# Fitting an antibody to a LytTR-type domain

How does an antibody grip a surface where greasy side chains sit among charges and amides? Covering hydrophobic groups is usually favorable, but every polar group buried along the way gives up water and needs a new partner. This site, on an HTH LytTR-type domain-containing protein from Bacillaceae, poses that problem: isoleucine, leucine and phenylalanine lie beside arginine, asparagine and serine.

The target sequence: MREISGLKKYKFYLVFQGGKELAFETNTDIRTAKREFVNGNIFVTTENKYTINISQLKSLKVKILQ

The starting antibody Fv, with its heavy-chain and light-chain variable domains: VH: EVQLVQSGAEVKKPGSSVKVSCKASGGTSRNLVLSWVRQAPGQGLEWMGVIGSLLDETNYAQKFQGRVTITADESTSTAYMELSSLRSEDTAVYYCARFDGDLGGSPLGYWGQGTLVTVSS VL: NFMLTQPHSVSESPGKTVTISCTRSSGSIGSQYVQWYQQRPGSAPTTVIYENNKRPSGVPDRFSGSIDSSSNSASLTISGLKTEDEADYYCQSYGSKKLIVVFGGGTKLTVL

Predicted structure:
Amino acid sequence: MREISGLKKYKFYLVFQGGKELAFETNTDIRTAKREFVNGNIFVTTENKYTINISQLKSLKVKILQ
Amino acid sequence: EVQLVQSGAEVKKPGSSVKVSCKASGGTSRNLVLSWVRQAPGQGLEWMGVIGSLLDETNYAQKFQGRVTITADESTSTAYMELSSLRSEDTAVYYCARFDGDLGGSPLGYWGQGTLVTVSS
Amino acid sequence: NFMLTQPHSVSESPGKTVTISCTRSSGSIGSQYVQWYQQRPGSAPTTVIYENNKRPSGVPDRFSGSIDSSSNSASLTISGLKTEDEADYYCQSYGSKKLIVVFGGGTKLTVL
Repeated sequence: MREISGLKKYKFYLVFQGGKELAFETNTDIRTAKREFVNGNIFVTTENKYTINISQLKSLKVKILQ
Repeated sequence: EVQLVQSGAEVKKPGSSVKVSCKASGGTSRNLVLSWVRQAPGQGLEWMGVIGSLLDETNYAQKFQGRVTITADESTSTAYMELSSLRSEDTAVYYCARFDGDLGGSPLGYWGQGTLVTVSS
Repeated sequence: NFMLTQPHSVSESPGKTVTISCTRSSGSIGSQYVQWYQQRPGSAPTTVIYENNKRPSGVPDRFSGSIDSSSNSASLTISGLKTEDEADYYCQSYGSKKLIVVFGGGTKLTVL
């Protein structure tokens, strides 16, 4: 099976406090990636430069994109 | 509005364990920032640990590492704090508190009513 | 980690101004936001200052907060003191390597 160059590993579907939604693709697994702790909030920054405040998450869904 | 309702007062013997519950209702759930804080009679606030239940984020104050376990059950919107090997100095009011992520710095904006745990022989 | 040190008690007369200090033992006081809580006997704490110097809705403007980097401290200032301001006051901040909440030791304010 040939791996497609540039295809991301994950598509995340996030819902934040207040009902705001974000969906994006990344190679970073937000569930386990390195955390940064700033002013009582927990952040993850993806390799493709999404900065996610995981302390504000209400829900997370992930689709594995092989 | 967010409300936090805790289990009732308990009297325990030294060497035993206590498990205090905190049921969240109303508002939005921010389980990643739910903390447990205790206060011995006449003393100050003492942070024990935090749980973020969505991603199983848990961290404990060093003083309680090895004796405290904080868990959550999302199906019932309930968090639990269990403190083992109880001593008389563990006599305190135990609070659950939720961070208010709408405010900068995420202050502890929502507090349960407190649970008195008395450890006596 | 670090400690936040507060005076054990302060007192002042109605109508006057009091300042409660909160000194951080290591790392910069300005590196993480400082919150202040008021606690009356028999009650859970309530927030009076967040984000160093901001007031939640319903907190009177006679409550103010500040940061002083030279002394590595935060301050809560209460002007126009009222008898209902008699309470315990706690500062609180965060660690930077893990989500760690640190409270100051608390200050008993007496309004005489």

All structures and outcomes here are computed predictions, and no binding has been measured. Residues are numbered sequentially along each chain, without a standard antibody scheme. Each mutant is built on the current lead, initially the starting design, and compared with it.

## Mutant 1

Heavy-chain arginine 30 goes to valine, light-chain tyrosine 94 to serine and light-chain serine 96 to valine. The arginine has no steady contact, the tyrosine rests on target Asn39 and Gly40, and serine 96 grazes target Phe37. True or false: this costs predicted binding?

True, and the loss is large, so the lead stays. The mutant cannot be placed reliably on the target. Losing the tyrosine ring is a plausible cause, though the substitutions cannot be separated.

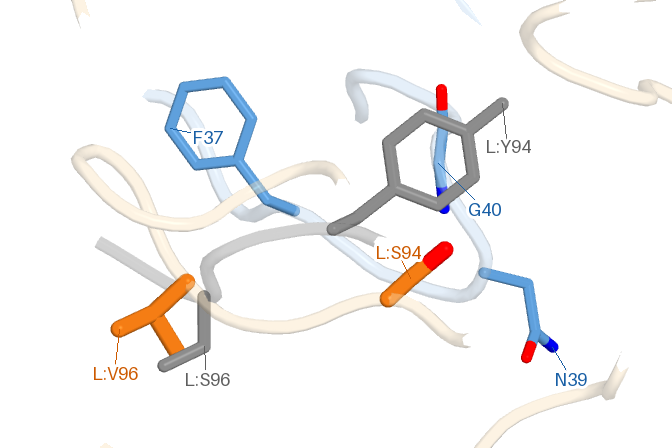
Light-chain tyrosine 94 to serine and serine 96 to valine near target Phe37, Asn39 and Gly40, with old side chains gray, new ones orange and target residues blue. Here and below, any dashes link polar atoms that lie close in one sampled model; the text goes by what most predictions agree on, which may be fewer bonds.

## Mutant 2

In the heavy chain, threonine 28 goes to glutamine, valine 33 to tyrosine and leucine 54 to phenylalanine. The first two brush target Lys58 and Ser55, respectively, while the leucine lies against target Leu57 and Ser59. Is the predicted binder stronger or weaker?

Much weaker, and it is dropped. Heavy-chain Tyr33 reaches target Ile42 and Ser55, heavy-chain Phe54 adds target Leu60, and the glutamine finds no steady partner. These contacts do not explain the loss.

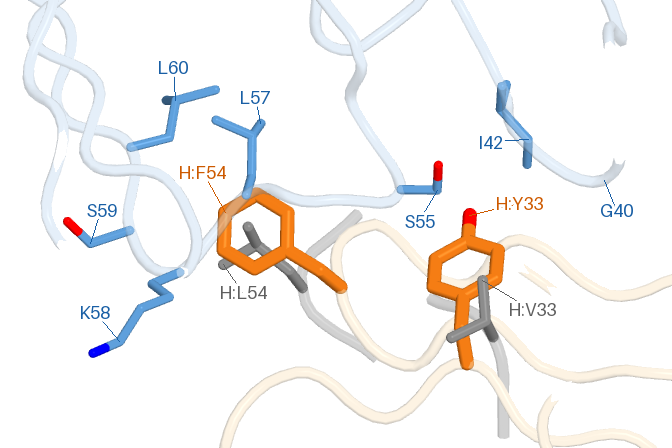
Heavy-chain leucine 54 to phenylalanine and valine 33 to tyrosine, with target Ile42, Ser55, Leu57, Ser59 and Leu60.

## Mutant 3

Light-chain lysine 98, which only skims target Phe37, goes to leucine. Would you expect this to improve, impair or maintain binding?

It likely impairs binding severely, so the lysine stays. No dependable binding arrangement emerges. Such a faint contact cannot explain this, but the loop may need a polar or charged residue here.

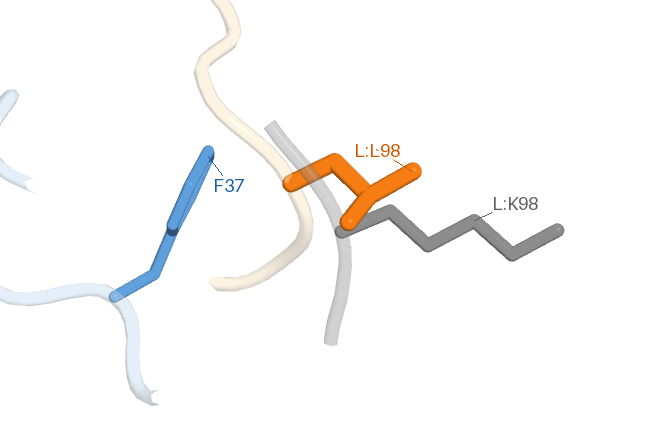
Light-chain lysine 98 to leucine beside target Phe37.

## Mutant 4

Heavy-chain leucine 32 goes to tryptophan, heavy-chain aspartate 102 to serine and light-chain tyrosine 33 to glycine. Only the tyrosine has steady contact, leaning on target Asn39 and hydrogen-bonding to it through its own backbone. Can this set be regarded as beneficial?

No, it is predicted to be highly detrimental and is discarded. The antibody's placement becomes uncertain. A bulky tryptophan or a flexible glycine could unsettle a loop, but neither is tested alone.

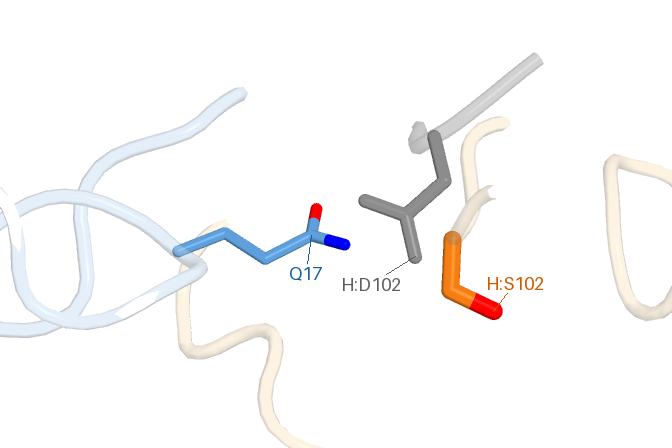
Heavy-chain aspartate 102 to serine near target Gln17, with the mutant laid onto the earlier design's pose.

## Mutant 5

Heavy-chain arginine 30 goes to glutamine and heavy-chain proline 107 to isoleucine. Neither old residue touches the target consistently. Can this mutant out-bind the current lead?

Yes, it is predicted to, and it becomes the lead. Heavy-chain Gln30 forms a backbone-to-backbone hydrogen bond with target Lys58 and rests against target Ser59, while heavy-chain Glu57 gains contact with target Ile54. The new isoleucine has no steady partner, although replacing proline frees the backbone. Either substitution might help the loops settle.

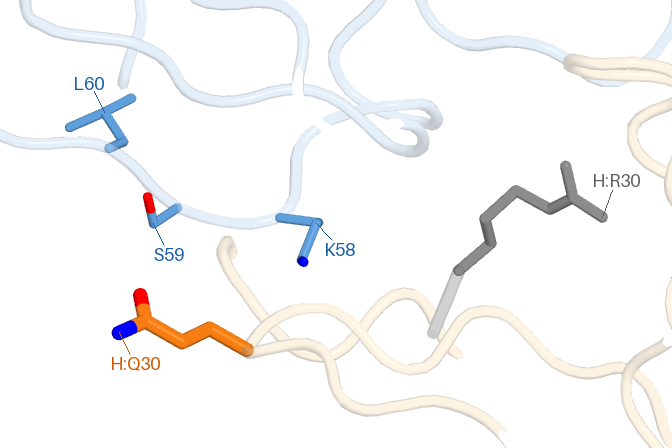
Heavy-chain arginine 30 to glutamine near target Lys58, Ser59 and Leu60, with the old binder laid onto the new pose.

## Mutant 6

Heavy-chain serine 29 goes to phenylalanine, heavy-chain leucine 54 to histidine and light-chain tyrosine 94 to leucine. On the target, the serine grazes Gln17, Leu57 and Lys58, the old leucine covers Leu57 and Ser59, and the tyrosine covers Asn39 and Gly40. True or false: predicted binding suffers?

True, and badly, so the lead holds. The antibody docks differently, with light-chain Leu94 against target Arg31 and neither new heavy-chain residue in steady contact. Altering packing in both chains may undermine the original orientation.

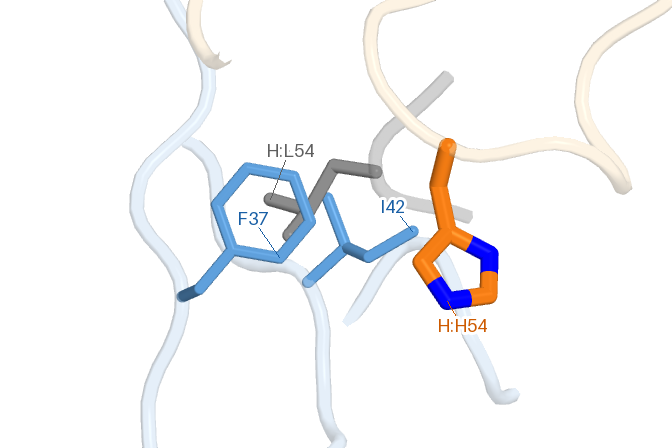
Heavy-chain leucine 54 to histidine with target Phe37 and Ile42, the old binder laid onto the new pose.

## Mutant 7

Heavy-chain glutamine 30 goes to aspartate, light-chain glutamine 32 to serine and light-chain tyrosine 94 to arginine. In that order, the old residues engage target Lys58 and Ser59, hydrogen-bond to the target Asn39 backbone, and cover target Asn39 and Gly40. Which describes the result, a stronger binder or a weaker one?

A far weaker one in the prediction, and it is set aside. No trustworthy complex is available to inspect. Disturbing neighboring contacts around target Asn39 may contribute, as may the new charges.

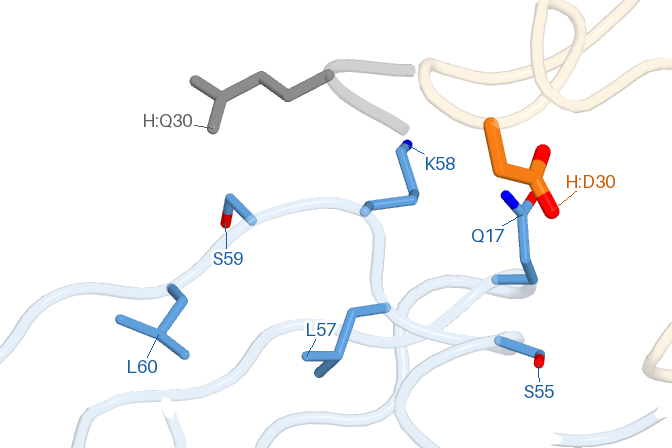
Heavy-chain glutamine 30 to aspartate near target Leu57, Lys58 and Ser59, with the mutant laid onto the earlier design's pose.

## Mutant 8

In the heavy chain, glycine 52 goes to leucine, leucine 55 to phenylalanine and phenylalanine 99 to tyrosine. Only leucine 55 has steady contacts, with target Arg31 and Ile54. Do you estimate improved, impaired or maintained binding?

Likely improved, and this is the new lead. Heavy-chain Leu52 meets target Ile42 and Ile54, while heavy-chain Phe55 keeps the old contacts and adds target Leu57 and Leu60. Heavy-chain Tyr99 hydrogen-bonds to target Asn41 and Gln56 and lies against target Ser55 and Gln56. The heavy-chain Gly104 backbone also bonds to target Asn41.

Some contacts go, including the backbone bond to target Lys58. Fuller hydrophobic coverage and new polar partners probably outweigh them, though no single substitution can be credited.

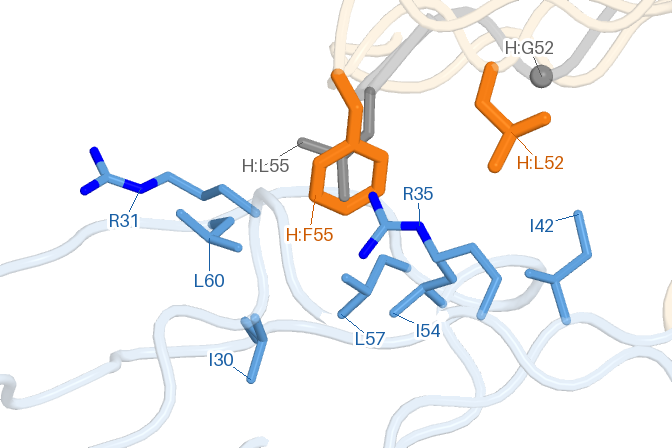
Heavy-chain leucine 55 to phenylalanine and glycine 52 to leucine, with target Arg31, Ile42, Ile54, Leu57 and Leu60.

## Mutant 9

Heavy-chain leucine 34, which has no lasting target contact, goes to isoleucine. Does this count as beneficial?

No, it is predicted to be inconsequential, and the leucine stays. The isoleucine is equally uninvolved, which probably explains the tie. The backbone bond between heavy-chain Gln30 and target Lys58 returns without evident benefit.

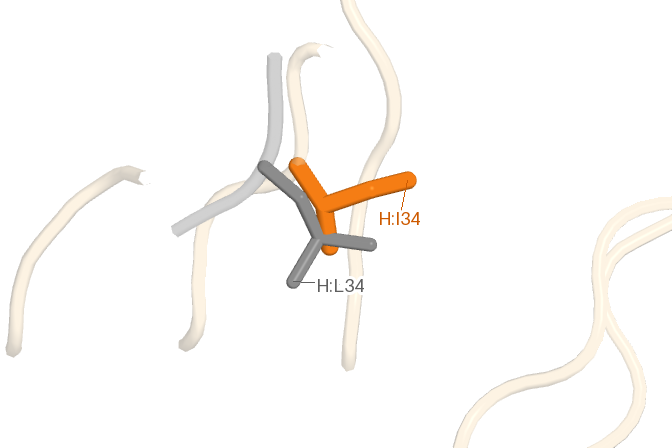
Heavy-chain leucine 34 to isoleucine, with no target residue close enough to draw.

## Mutant 10

Heavy-chain serine 29 goes to glutamine, heavy-chain phenylalanine 55 to valine and light-chain tyrosine 94 to threonine. On the target, the serine brushes Lys58, the phenylalanine spans Arg31, Ile54, Leu57 and Leu60, and the tyrosine covers Asn39 and Gly40. Can this mutant out-bind the lead?

No, its predicted binding falls far short, and it is dropped. The glutamine hydrogen-bonds to target Gln17 and the threonine meets target Phe37, but the valine keeps only target Arg31. Heavy-chain Leu52 also loses target Ile54. Uncovering the hydrophobic patch is a likely contributor.

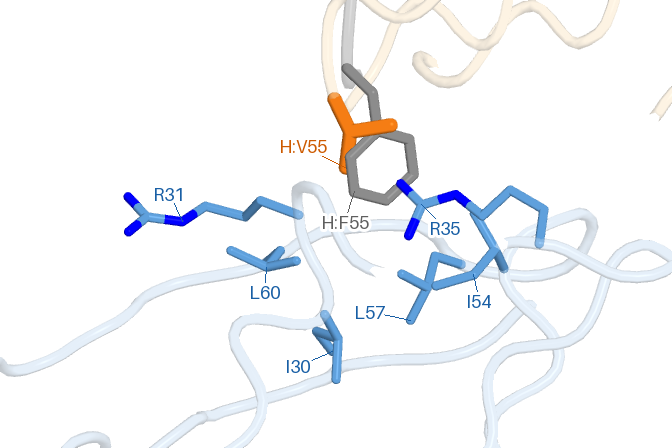
Heavy-chain phenylalanine 55 to valine, with target Arg31, Ile54, Leu57 and Leu60.

## Mutant 11

Heavy-chain glutamine 30 goes to asparagine and heavy-chain phenylalanine 55 to valine. The glutamine now just grazes target Lys58, while the ring covers target Arg31 and the hydrophobic patch. True or false: the pair costs predicted binding?

True, by a wide margin, so the lead stands. The asparagine makes the backbone bond to target Lys58, but the valine scarcely reaches target Arg31 and Arg35, and heavy-chain Gly104 loses its bond to target Asn41. Valine again looks too short, even though heavy-chain Leu54 picks up target Ser59 and Leu60.

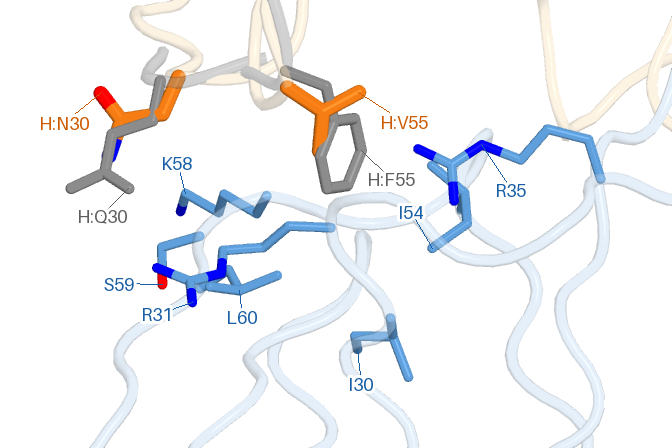
Heavy-chain phenylalanine 55 to valine and glutamine 30 to asparagine, with target Arg31, Arg35, Ile54 and Lys58.

## Mutant 12

Light-chain serine 96, in glancing contact with target Phe37, goes to threonine. Is this a stronger binder or a weaker one?

Neither: predicted binding is about equal, and the serine stays. Threonine touches target Phe37 just as lightly, so its extra methyl group apparently buries little.

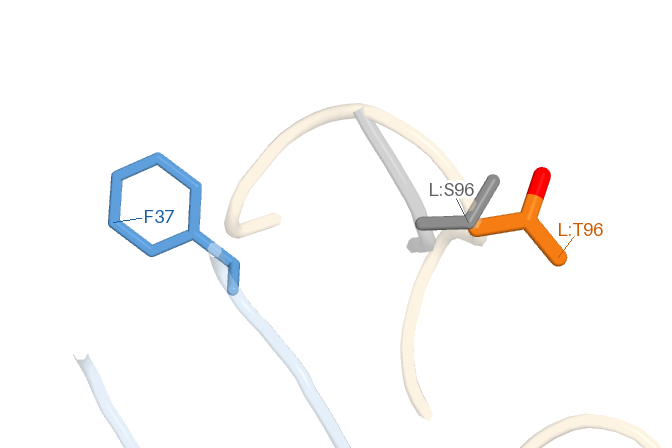
Light-chain serine 96 to threonine beside target Phe37.

## Mutant 13

Heavy-chain glutamine 30, which skims target Lys58, goes to leucine. Should this improve, impair or maintain binding?

It likely maintains binding, leaving the lead unchanged. The leucine has no steady contact. Among other small shifts, heavy-chain Asn31 moves a hydrogen bond from the backbone of target Leu57 to that of Lys58. The glutamine side chain seems dispensable here.

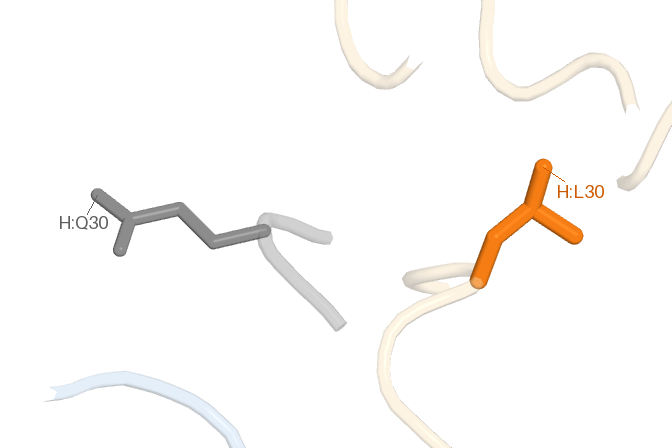
Heavy-chain glutamine 30 to leucine, with the old binder laid onto the new pose and no target residue close enough to draw.

## Mutant 14

Heavy-chain phenylalanine 55, nestled against target Arg31, Ile54, Leu57 and Leu60, goes to tyrosine. Can the added hydroxyl be called beneficial?

No, it is predicted to be strongly detrimental, so phenylalanine stays. Tyrosine still touches target Ile54 and hydrogen-bonds to its backbone, but gives up the other contacts, and heavy-chain Leu52 loses its own hold on target Ile54. Satisfying the hydroxyl probably draws the ring out of position, at a cost the new bond cannot repay.

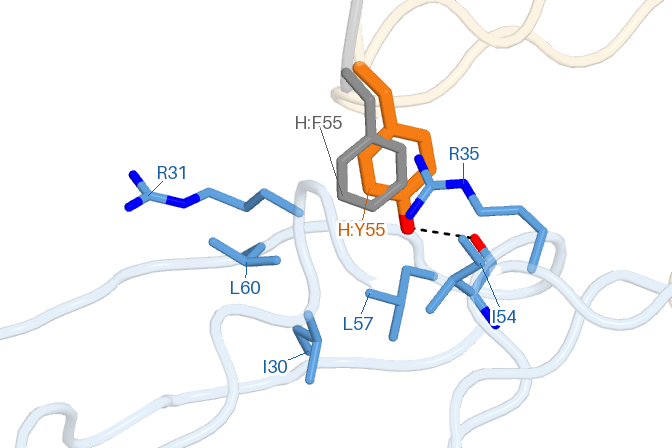
Heavy-chain phenylalanine 55 to tyrosine, with target Arg31, Ile54, Leu57 and Leu60.

## Mutant 15

In the light chain, tyrosine 33 goes to alanine and serine 96 to threonine. The tyrosine rests on target Asn39 and bonds to it through its own backbone, while the serine brushes target Phe37. Can this mutant out-bind the lead?

No, the prediction is a tie, and the lead is kept. Alanine preserves the packing and the hydrogen bond, and threonine still only brushes target Phe37. The ring appears unnecessary for a contact made largely by the backbone.

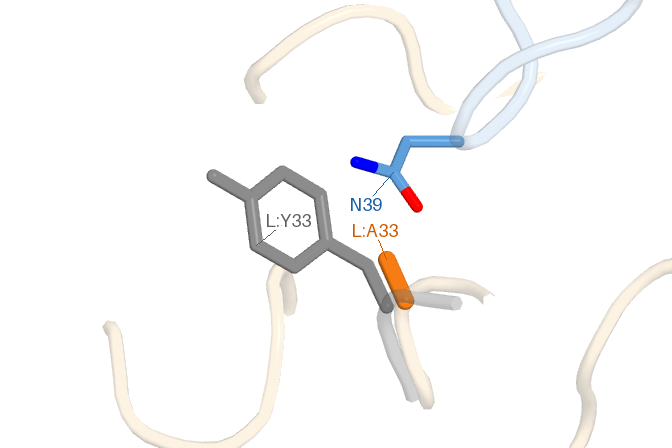
Light-chain tyrosine 33 to alanine beside target Asn39.

## Mutant 16

Light-chain leucine 99, which sits against target Phe37, goes to asparagine. True or false: this costs some binding?

False: predicted binding improves, and the mutant takes the lead. The asparagine has no steady contact itself. However, heavy-chain Asn59 now meets target Phe37, and heavy-chain Ser106 gains a backbone-to-backbone bond with target Gly40. Heavy-chain Tyr99 trades its hydrogen bonds and its contact with target Ser55 for packing against target Gln17. The gain seems indirect, perhaps from neighboring loops settling differently.

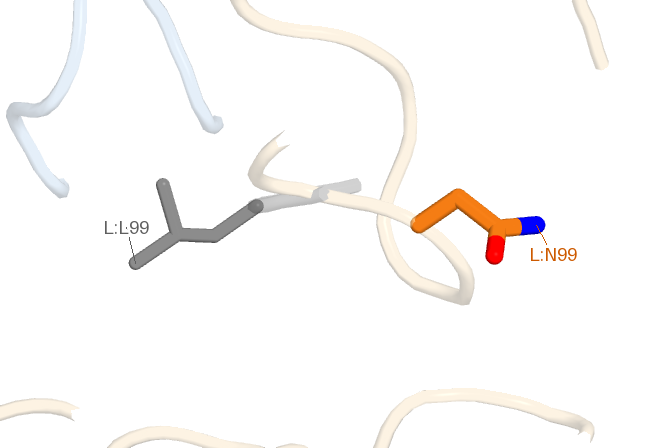
Light-chain leucine 99 to asparagine, with the old binder laid onto the new pose and no target residue close enough to draw.

## What this target wants

Mutant 16 is the best design overall, predicted to bind far better than the start, with a confidently modelled interface. It carries heavy-chain Gln30 and Ile107 from mutant 5, heavy-chain Leu52, Phe55 and Tyr99 from mutant 8, and light-chain Asn99.

Its sequence: VH: EVQLVQSGAEVKKPGSSVKVSCKASGGTSQNLVLSWVRQAPGQGLEWMGVILSLFDETNYAQKFQGRVTITADESTSTAYMELSSLRSEDTAVYYCARYDGDLGGSILGYWGQGTLVTVSS VL: NFMLTQPHSVSESPGKTVTISCTRSSGSIGSQYVQWYQQRPGSAPTTVIYENNKRPSGVPDRFSGSIDSSSNSASLTISGLKTEDEADYYCQSYGSKKNIVVFGGGTKLTVL

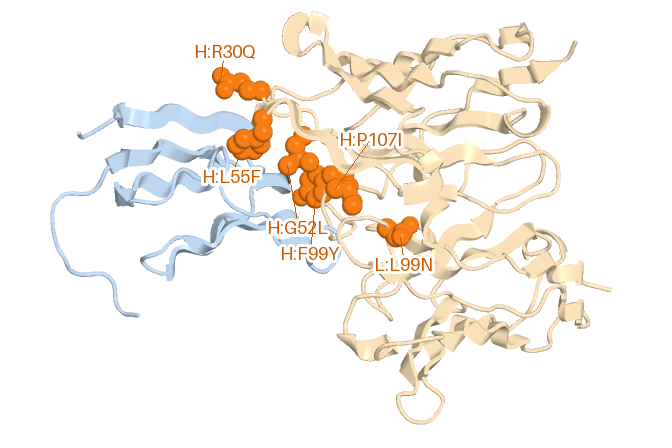
The final complex, with the target pale blue, the binder pale orange and side chains that differ from the start as orange spheres.

The predictions favor nonpolar cover for target Ile42, Ile54, Leu57 and Leu60, supplied by heavy-chain Leu52, Leu54 and Phe55. The evidence is clearest at heavy-chain 55, where phenylalanine far outperforms tyrosine and both valine-containing mutants fare poorly.

Around that patch, the favored design matches polar groups. Heavy-chain Glu57 forms a salt bridge with target Arg35, heavy-chain Asn31 bonds to the target backbone, and heavy-chain Ser106 bonds to target Gly40, Asn41, Ser55 and Gln56. Light-chain Gln32, Tyr33 and Tyr94 hold the turn at target Asn39, although alanine also serves at light-chain 33.

At light-chain 98 and 99, the predictions prefer lysine and asparagine, respectively, to leucine, so hydrophobic bulk is not welcome everywhere. They also suggest keeping light-chain Tyr94, since every mutant replacing it does much worse, though always alongside other substitutions. Above all, they argue against shrinking the ring at heavy-chain 55 or trading its packing for a hydrogen bond.